# Shaping a nanobody against a sigma factor

A phenylalanine near the target's C-terminus sits among three phenylalanines of the starting nanobody. The target is a Sigma-70 family RNA polymerase sigma factor, possibly a single domain, and the site also takes in an acidic helix.

Target sequence: MGNKRMNISDFTKSEIEVLESECNFTPDENELFLLRAQNFTLEQSAERMNISSKTAYRINIKIKNKIRKVIFKSCP

Starting nanobody: QVQLQESGGGLVQPGGSLRLSCAASGRTDGSHAMSWFRQAPGKEREFVATAFARPGNTFYADSVQGRFTVSRDNAKNTVYLQMNSLKPEDTAVYYCAIKIFDGGRTKPDYWGQGTQVTVSS

Every complex here is modeled, and every binding outcome is predicted from those models rather than measured. Each mutant is compared with the parent, the best design so far. Numbering is sequential along each chain, and residues are the binder's unless assigned to the target.

## 1. T58G, F101I, D109L

What do T58G in CDR2 and F101I and D109L in CDR3 do together?

Prediction: They are computed to be highly unfavorable, leaving no reliable pose. The F101 ring lies against target S14, E15, V18 and I71, while T58 and D109 make little contact. Losing the ring is a plausible but unisolated cause.

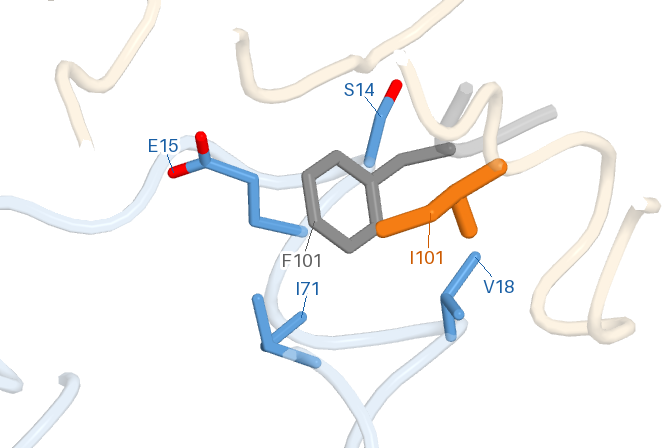
F101I on the parent's pose near target S14, E15, V18 and I71, with the old side chain gray, the new orange and target residues blue. Each close-up shows one of several predicted models, with close polar atoms joined by dashes; the text goes by what most predictions agree on, which may be fewer bonds.

## 2. G56L

Is there room in CDR2 for G56L?

Prediction: The mutant is predicted to bind more weakly. G56 only grazes target R5, and the leucine mutant cannot be placed with confidence. The loop may need glycine's flexibility.

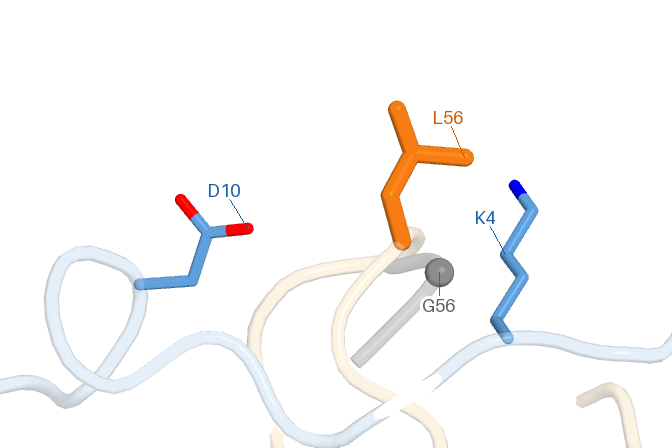
G56L near target K4 and D10.

## 3. F52M

What happens when F52M trades a CDR2 ring for a flexible chain?

Prediction: The substitution is predicted to stabilize the complex, and this mutant becomes the parent. Methionine keeps target F11 and I71 and exchanges target M6 for E15, perhaps fitting the surface more easily. Elsewhere, F37 gains target S74 and T106 gains target E22, while N57, F59 and K99 lose contacts.

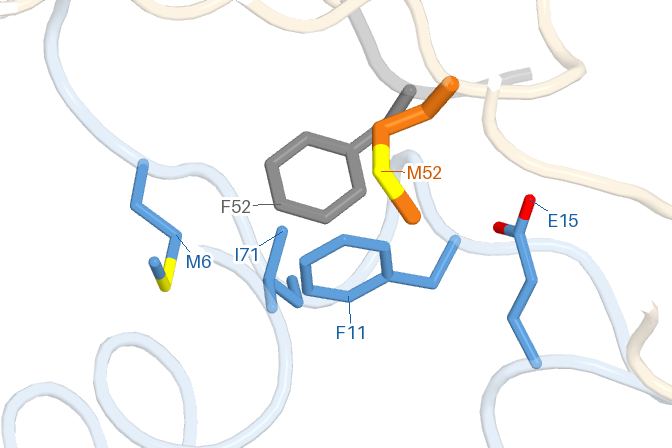
F52M among target M6, F11, E15 and I71.

## 4. S31R, R54Q, N57H

How does the acidic helix receive S31R, R54Q and N57H?

Prediction: Much weaker binding is predicted, with no dependable pose. In the parent, S31 in CDR1 hydrogen-bonds to target T12 and E15, and R54 forms a salt bridge with target D10, which N57 brushes. Crowding the first site or removing the charge from the second could be responsible.

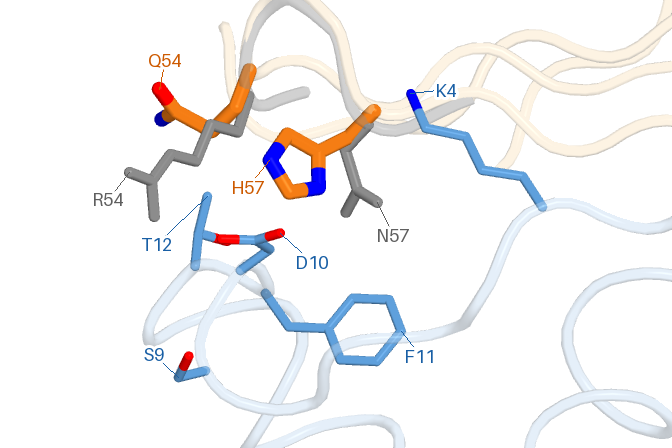
N57H and R54Q on the parent's pose near target S9, D10 and F11.

## 5. M52Y

Does M52Y, which brings back a ring, suit this position?

Prediction: It is predicted to destabilize the complex severely. Methionine's packing against target F11, E15 and I71 gives way to an uncertain pose. Since phenylalanine also trails methionine, a rigid ring may fit poorly here.

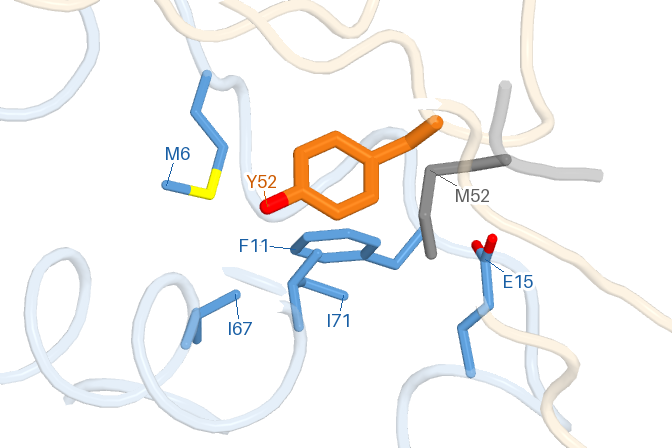
M52Y among target M6, F11, E15 and I71.

## 6. H32L

What does H32L bring to CDR1?

Prediction: Computed binding is about unchanged, and the parent stays. Histidine has no steady contact, whereas leucine reaches target E15 and V18. However, S31 loses its hydrogen bonds and F101 loses target E15, so gains and losses may cancel.

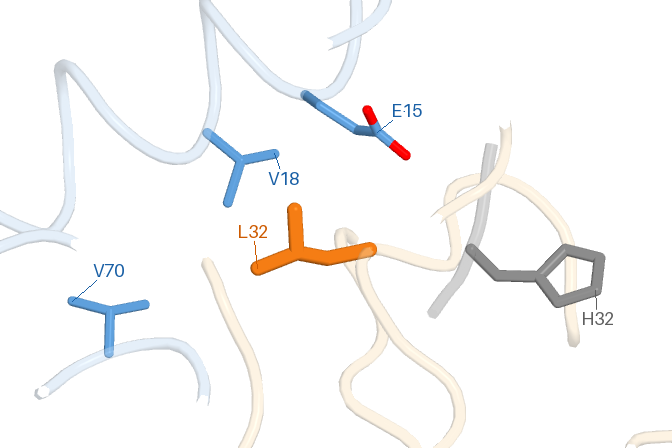
H32L near target E15, V18 and V70.

## 7. F101Y

Does the hydroxyl added by F101Y matter?

Prediction: It is computed to be very unfavorable, and no convincing pose emerges. Phenylalanine rests on target S14, E15 and V18, where a hydroxyl may find neither room nor a partner.

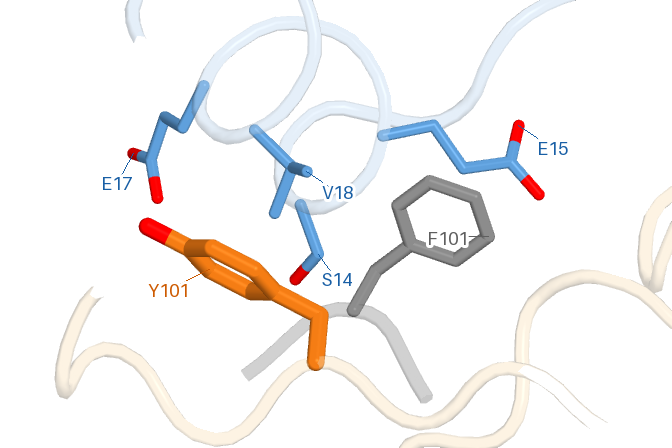
F101Y on the parent's pose beside target S14, E15, E17 and V18.

## 8. N57D

What follows when N57D changes charge but hardly changes shape?

Prediction: The mutant is predicted to bind far more weakly, and its placement is uncertain. N57 lightly touches target D10 and F11, so an aspartate may be repelled by the target's carboxylate.

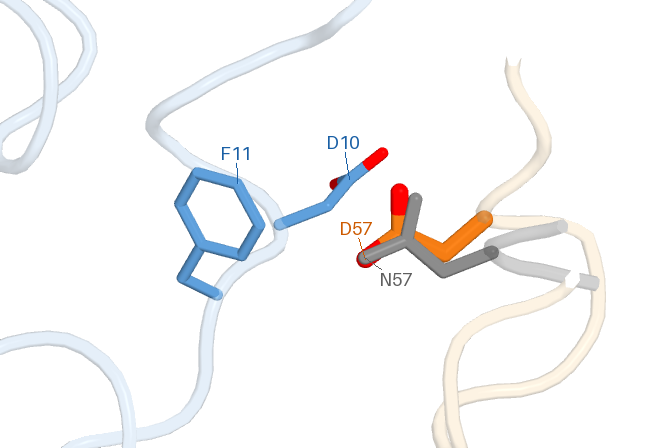
N57D beside target D10 and F11.

## 9. S31T, F101Y, D109E

How do the conservative substitutions S31T, F101Y and D109E combine?

Prediction: They are predicted to destabilize the complex greatly, leaving no trustworthy pose. S31's hydrogen bonds and D109's packing against target C75 are at stake, but F101Y, so costly alone, could suffice to explain it.

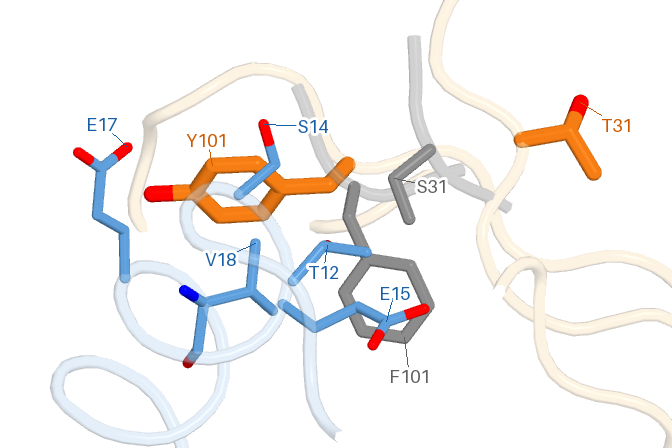
F101Y and S31T on the parent's pose near target T12, S14, E15 and V18.

## 10. F59R, K99Q, T106L

What about F59R with K99Q and T106L?

Prediction: The set is computed to be strongly unfavorable, with the pose unresolved. F59R puts charge where a ring meets the hydrophobic target M6 and F72, and T106L removes a hydroxyl at target E22. Either could matter, as could K99Q, although K99 only skims target V70.

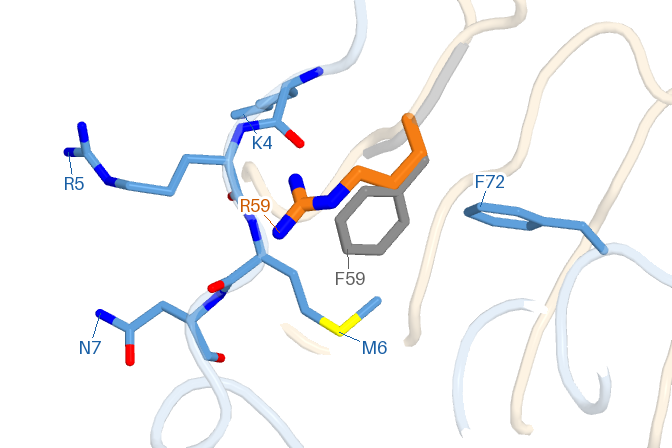
F59R on the parent's pose near target R5, M6 and F72.

## 11. F59Y, F101S, G103R

Where do F59Y, F101S and G103R lead?

Prediction: Far weaker binding is predicted, without a settled pose. Serine cannot cover the helix as F101 does, a likely cost. The new hydroxyl near target M6 and F72, or arginine replacing the noncontacting G103, may contribute.

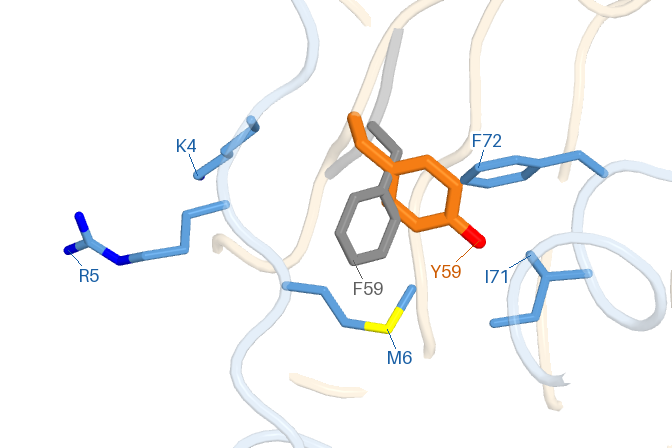
F59Y on the parent's pose near target M6, I71 and F72.

## 12. T50I, N57D, G104D

How does a mutant carrying T50I, N57D and G104D fare?

Prediction: It is predicted to bind much more weakly and has no reliable placement. In the parent, T50 touches target F72 and the G104 backbone hydrogen-bonds to target S21. N57D is damaging alone, so the effects of the other two remain hidden.

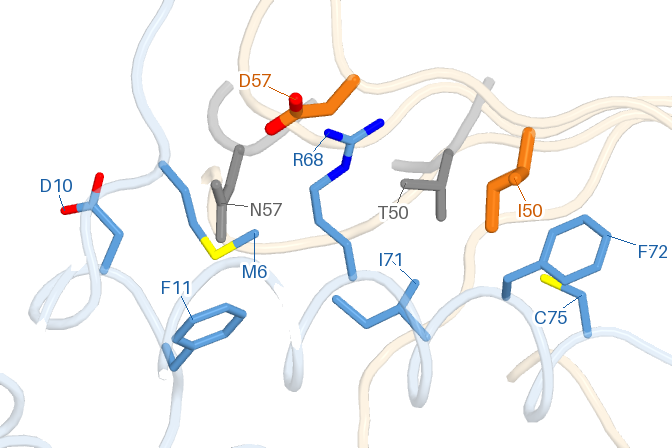
T50I and N57D with target D10, F11, I71 and F72.

## 13. T106S

What is the methyl group removed by T106S worth?

Prediction: The substitution is computed to be roughly neutral, and the parent is retained. Serine loses the packing against target E22 but keeps the hydrogen bond, suggesting that the methyl is dispensable.

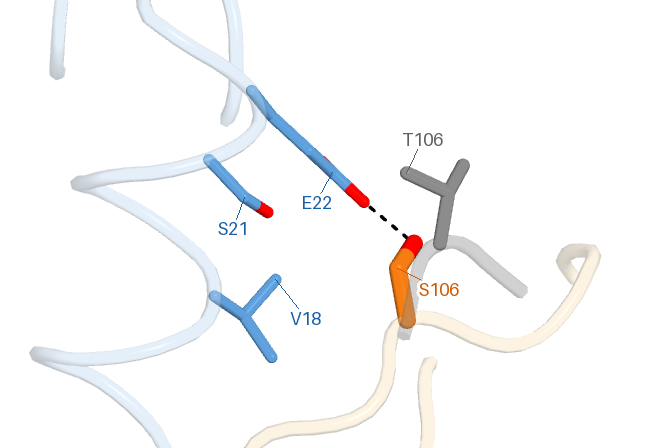
T106S near target V18, S21 and E22.

## 14. K99R, T106S, D109P

And if T106S comes with K99R and D109P?

Prediction: This mutant is predicted to bind far more tightly and becomes the parent. Where lysine only skims target V70, arginine hydrogen-bonds to the backbone of target V70 and K73, as suits a guanidinium near a helix end. S106 adds a backbone hydrogen bond to target E22. P109 trades packing against target C75 for glancing contacts, but may stiffen CDR3. Since T106S alone is neutral, the gain probably requires one or both of the others.

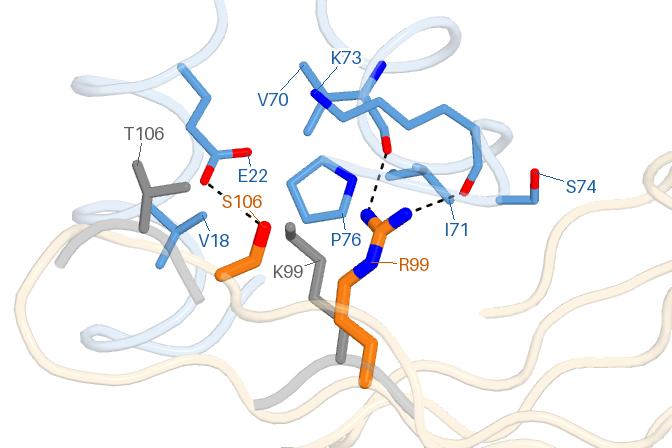
K99R and T106S with target E22, V70, I71 and K73.

## 15. R99D

What does reversing a charge with R99D do?

Prediction: It is predicted to destabilize the complex sharply, and the pose becomes indeterminate. Aspartate cannot donate arginine's hydrogen bonds to the backbone of target V70 and K73, which probably explains the loss.

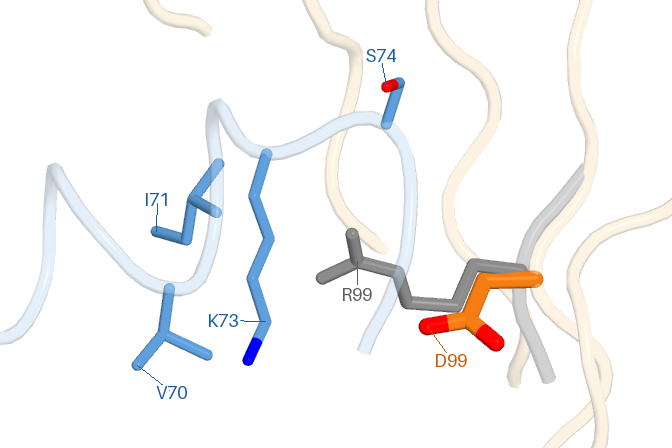
R99D on the parent's pose near target V70, I71, K73 and S74.

## 16. R54K, F101L, P108M

How do R54K, F101L and P108M affect the interface?

Prediction: Together they are computed to be very unfavorable. Lysine keeps the salt bridge to target D10 but loses the hydrogen bond to the target S9 backbone. Leucine loses target S14, while methionine still meets target P76. S31, G104 and S106 also lose hydrogen bonds, suggesting a loosened grip along the helix.

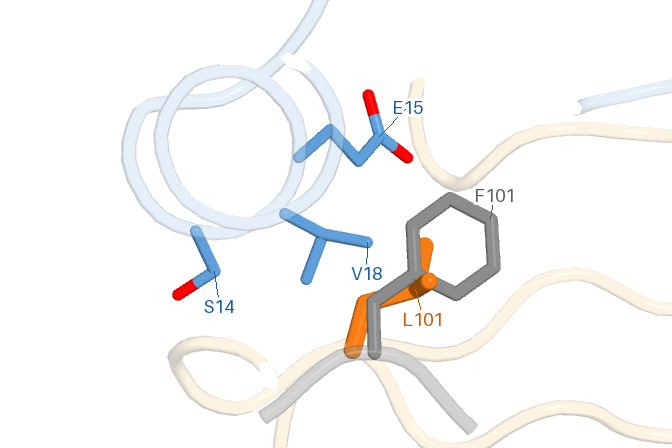
F101L beside target S14, E15 and V18.

## 17. H32L

What does H32L do in the present parent?

Prediction: Here it is predicted to weaken binding greatly. Unlike histidine, leucine contacts target E15, but S31 again loses its hydrogen bonds. This time leucine misses target V18 and R99 loses its bond to target V70, which may explain why the trade no longer balances.

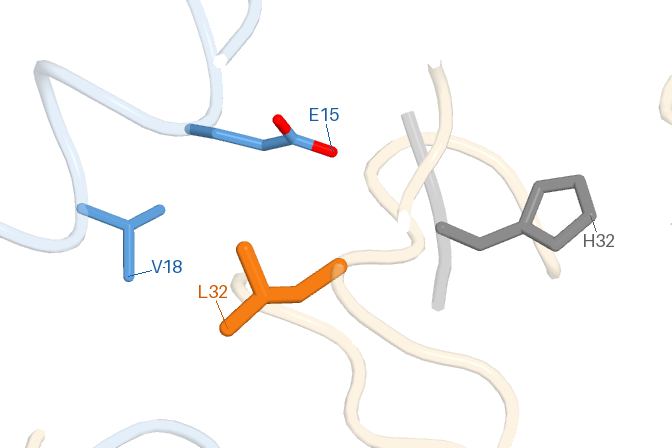
H32L beside target E15 and V18.

## What the target wants

The best design carries F52M, K99R, T106S and D109P. It is predicted to bind far more tightly than the start, with moderate confidence in the modeled interface.

Final sequence: QVQLQESGGGLVQPGGSLRLSCAASGRTDGSHAMSWFRQAPGKEREFVATAMARPGNTFYADSVQGRFTVSRDNAKNTVYLQMNSLKPEDTAVYYCAIRIFDGGRSKPPYWGQGTQVTVSS

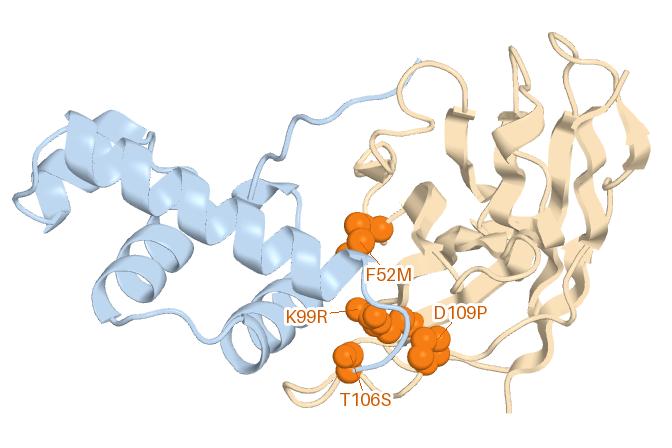
The final complex, with the target pale blue, the binder pale orange and side chains that differ from the start as orange spheres.

Along the acidic helix, the predictions favor well-placed hydrogen-bond donors: S31 for target T12 and E15, R54 for target S9 and D10, and serine or threonine at 106 for target E22. For packing, they favor flexible methionine at 52 against target F11 and I71, and phenylalanine at 101 over target S14, E15 and V18. Near the target's C-terminus, the favored design keeps F47 and F59 around target F72 and offers R99 to the target backbone, accompanied by P109.

The predictions disfavor aspartate at binder positions 57 and 99, tyrosine at 52 and 101, and leucine at 56. Leucine at 32, which gains packing at the expense of S31's hydrogen bonds, is neutral at best.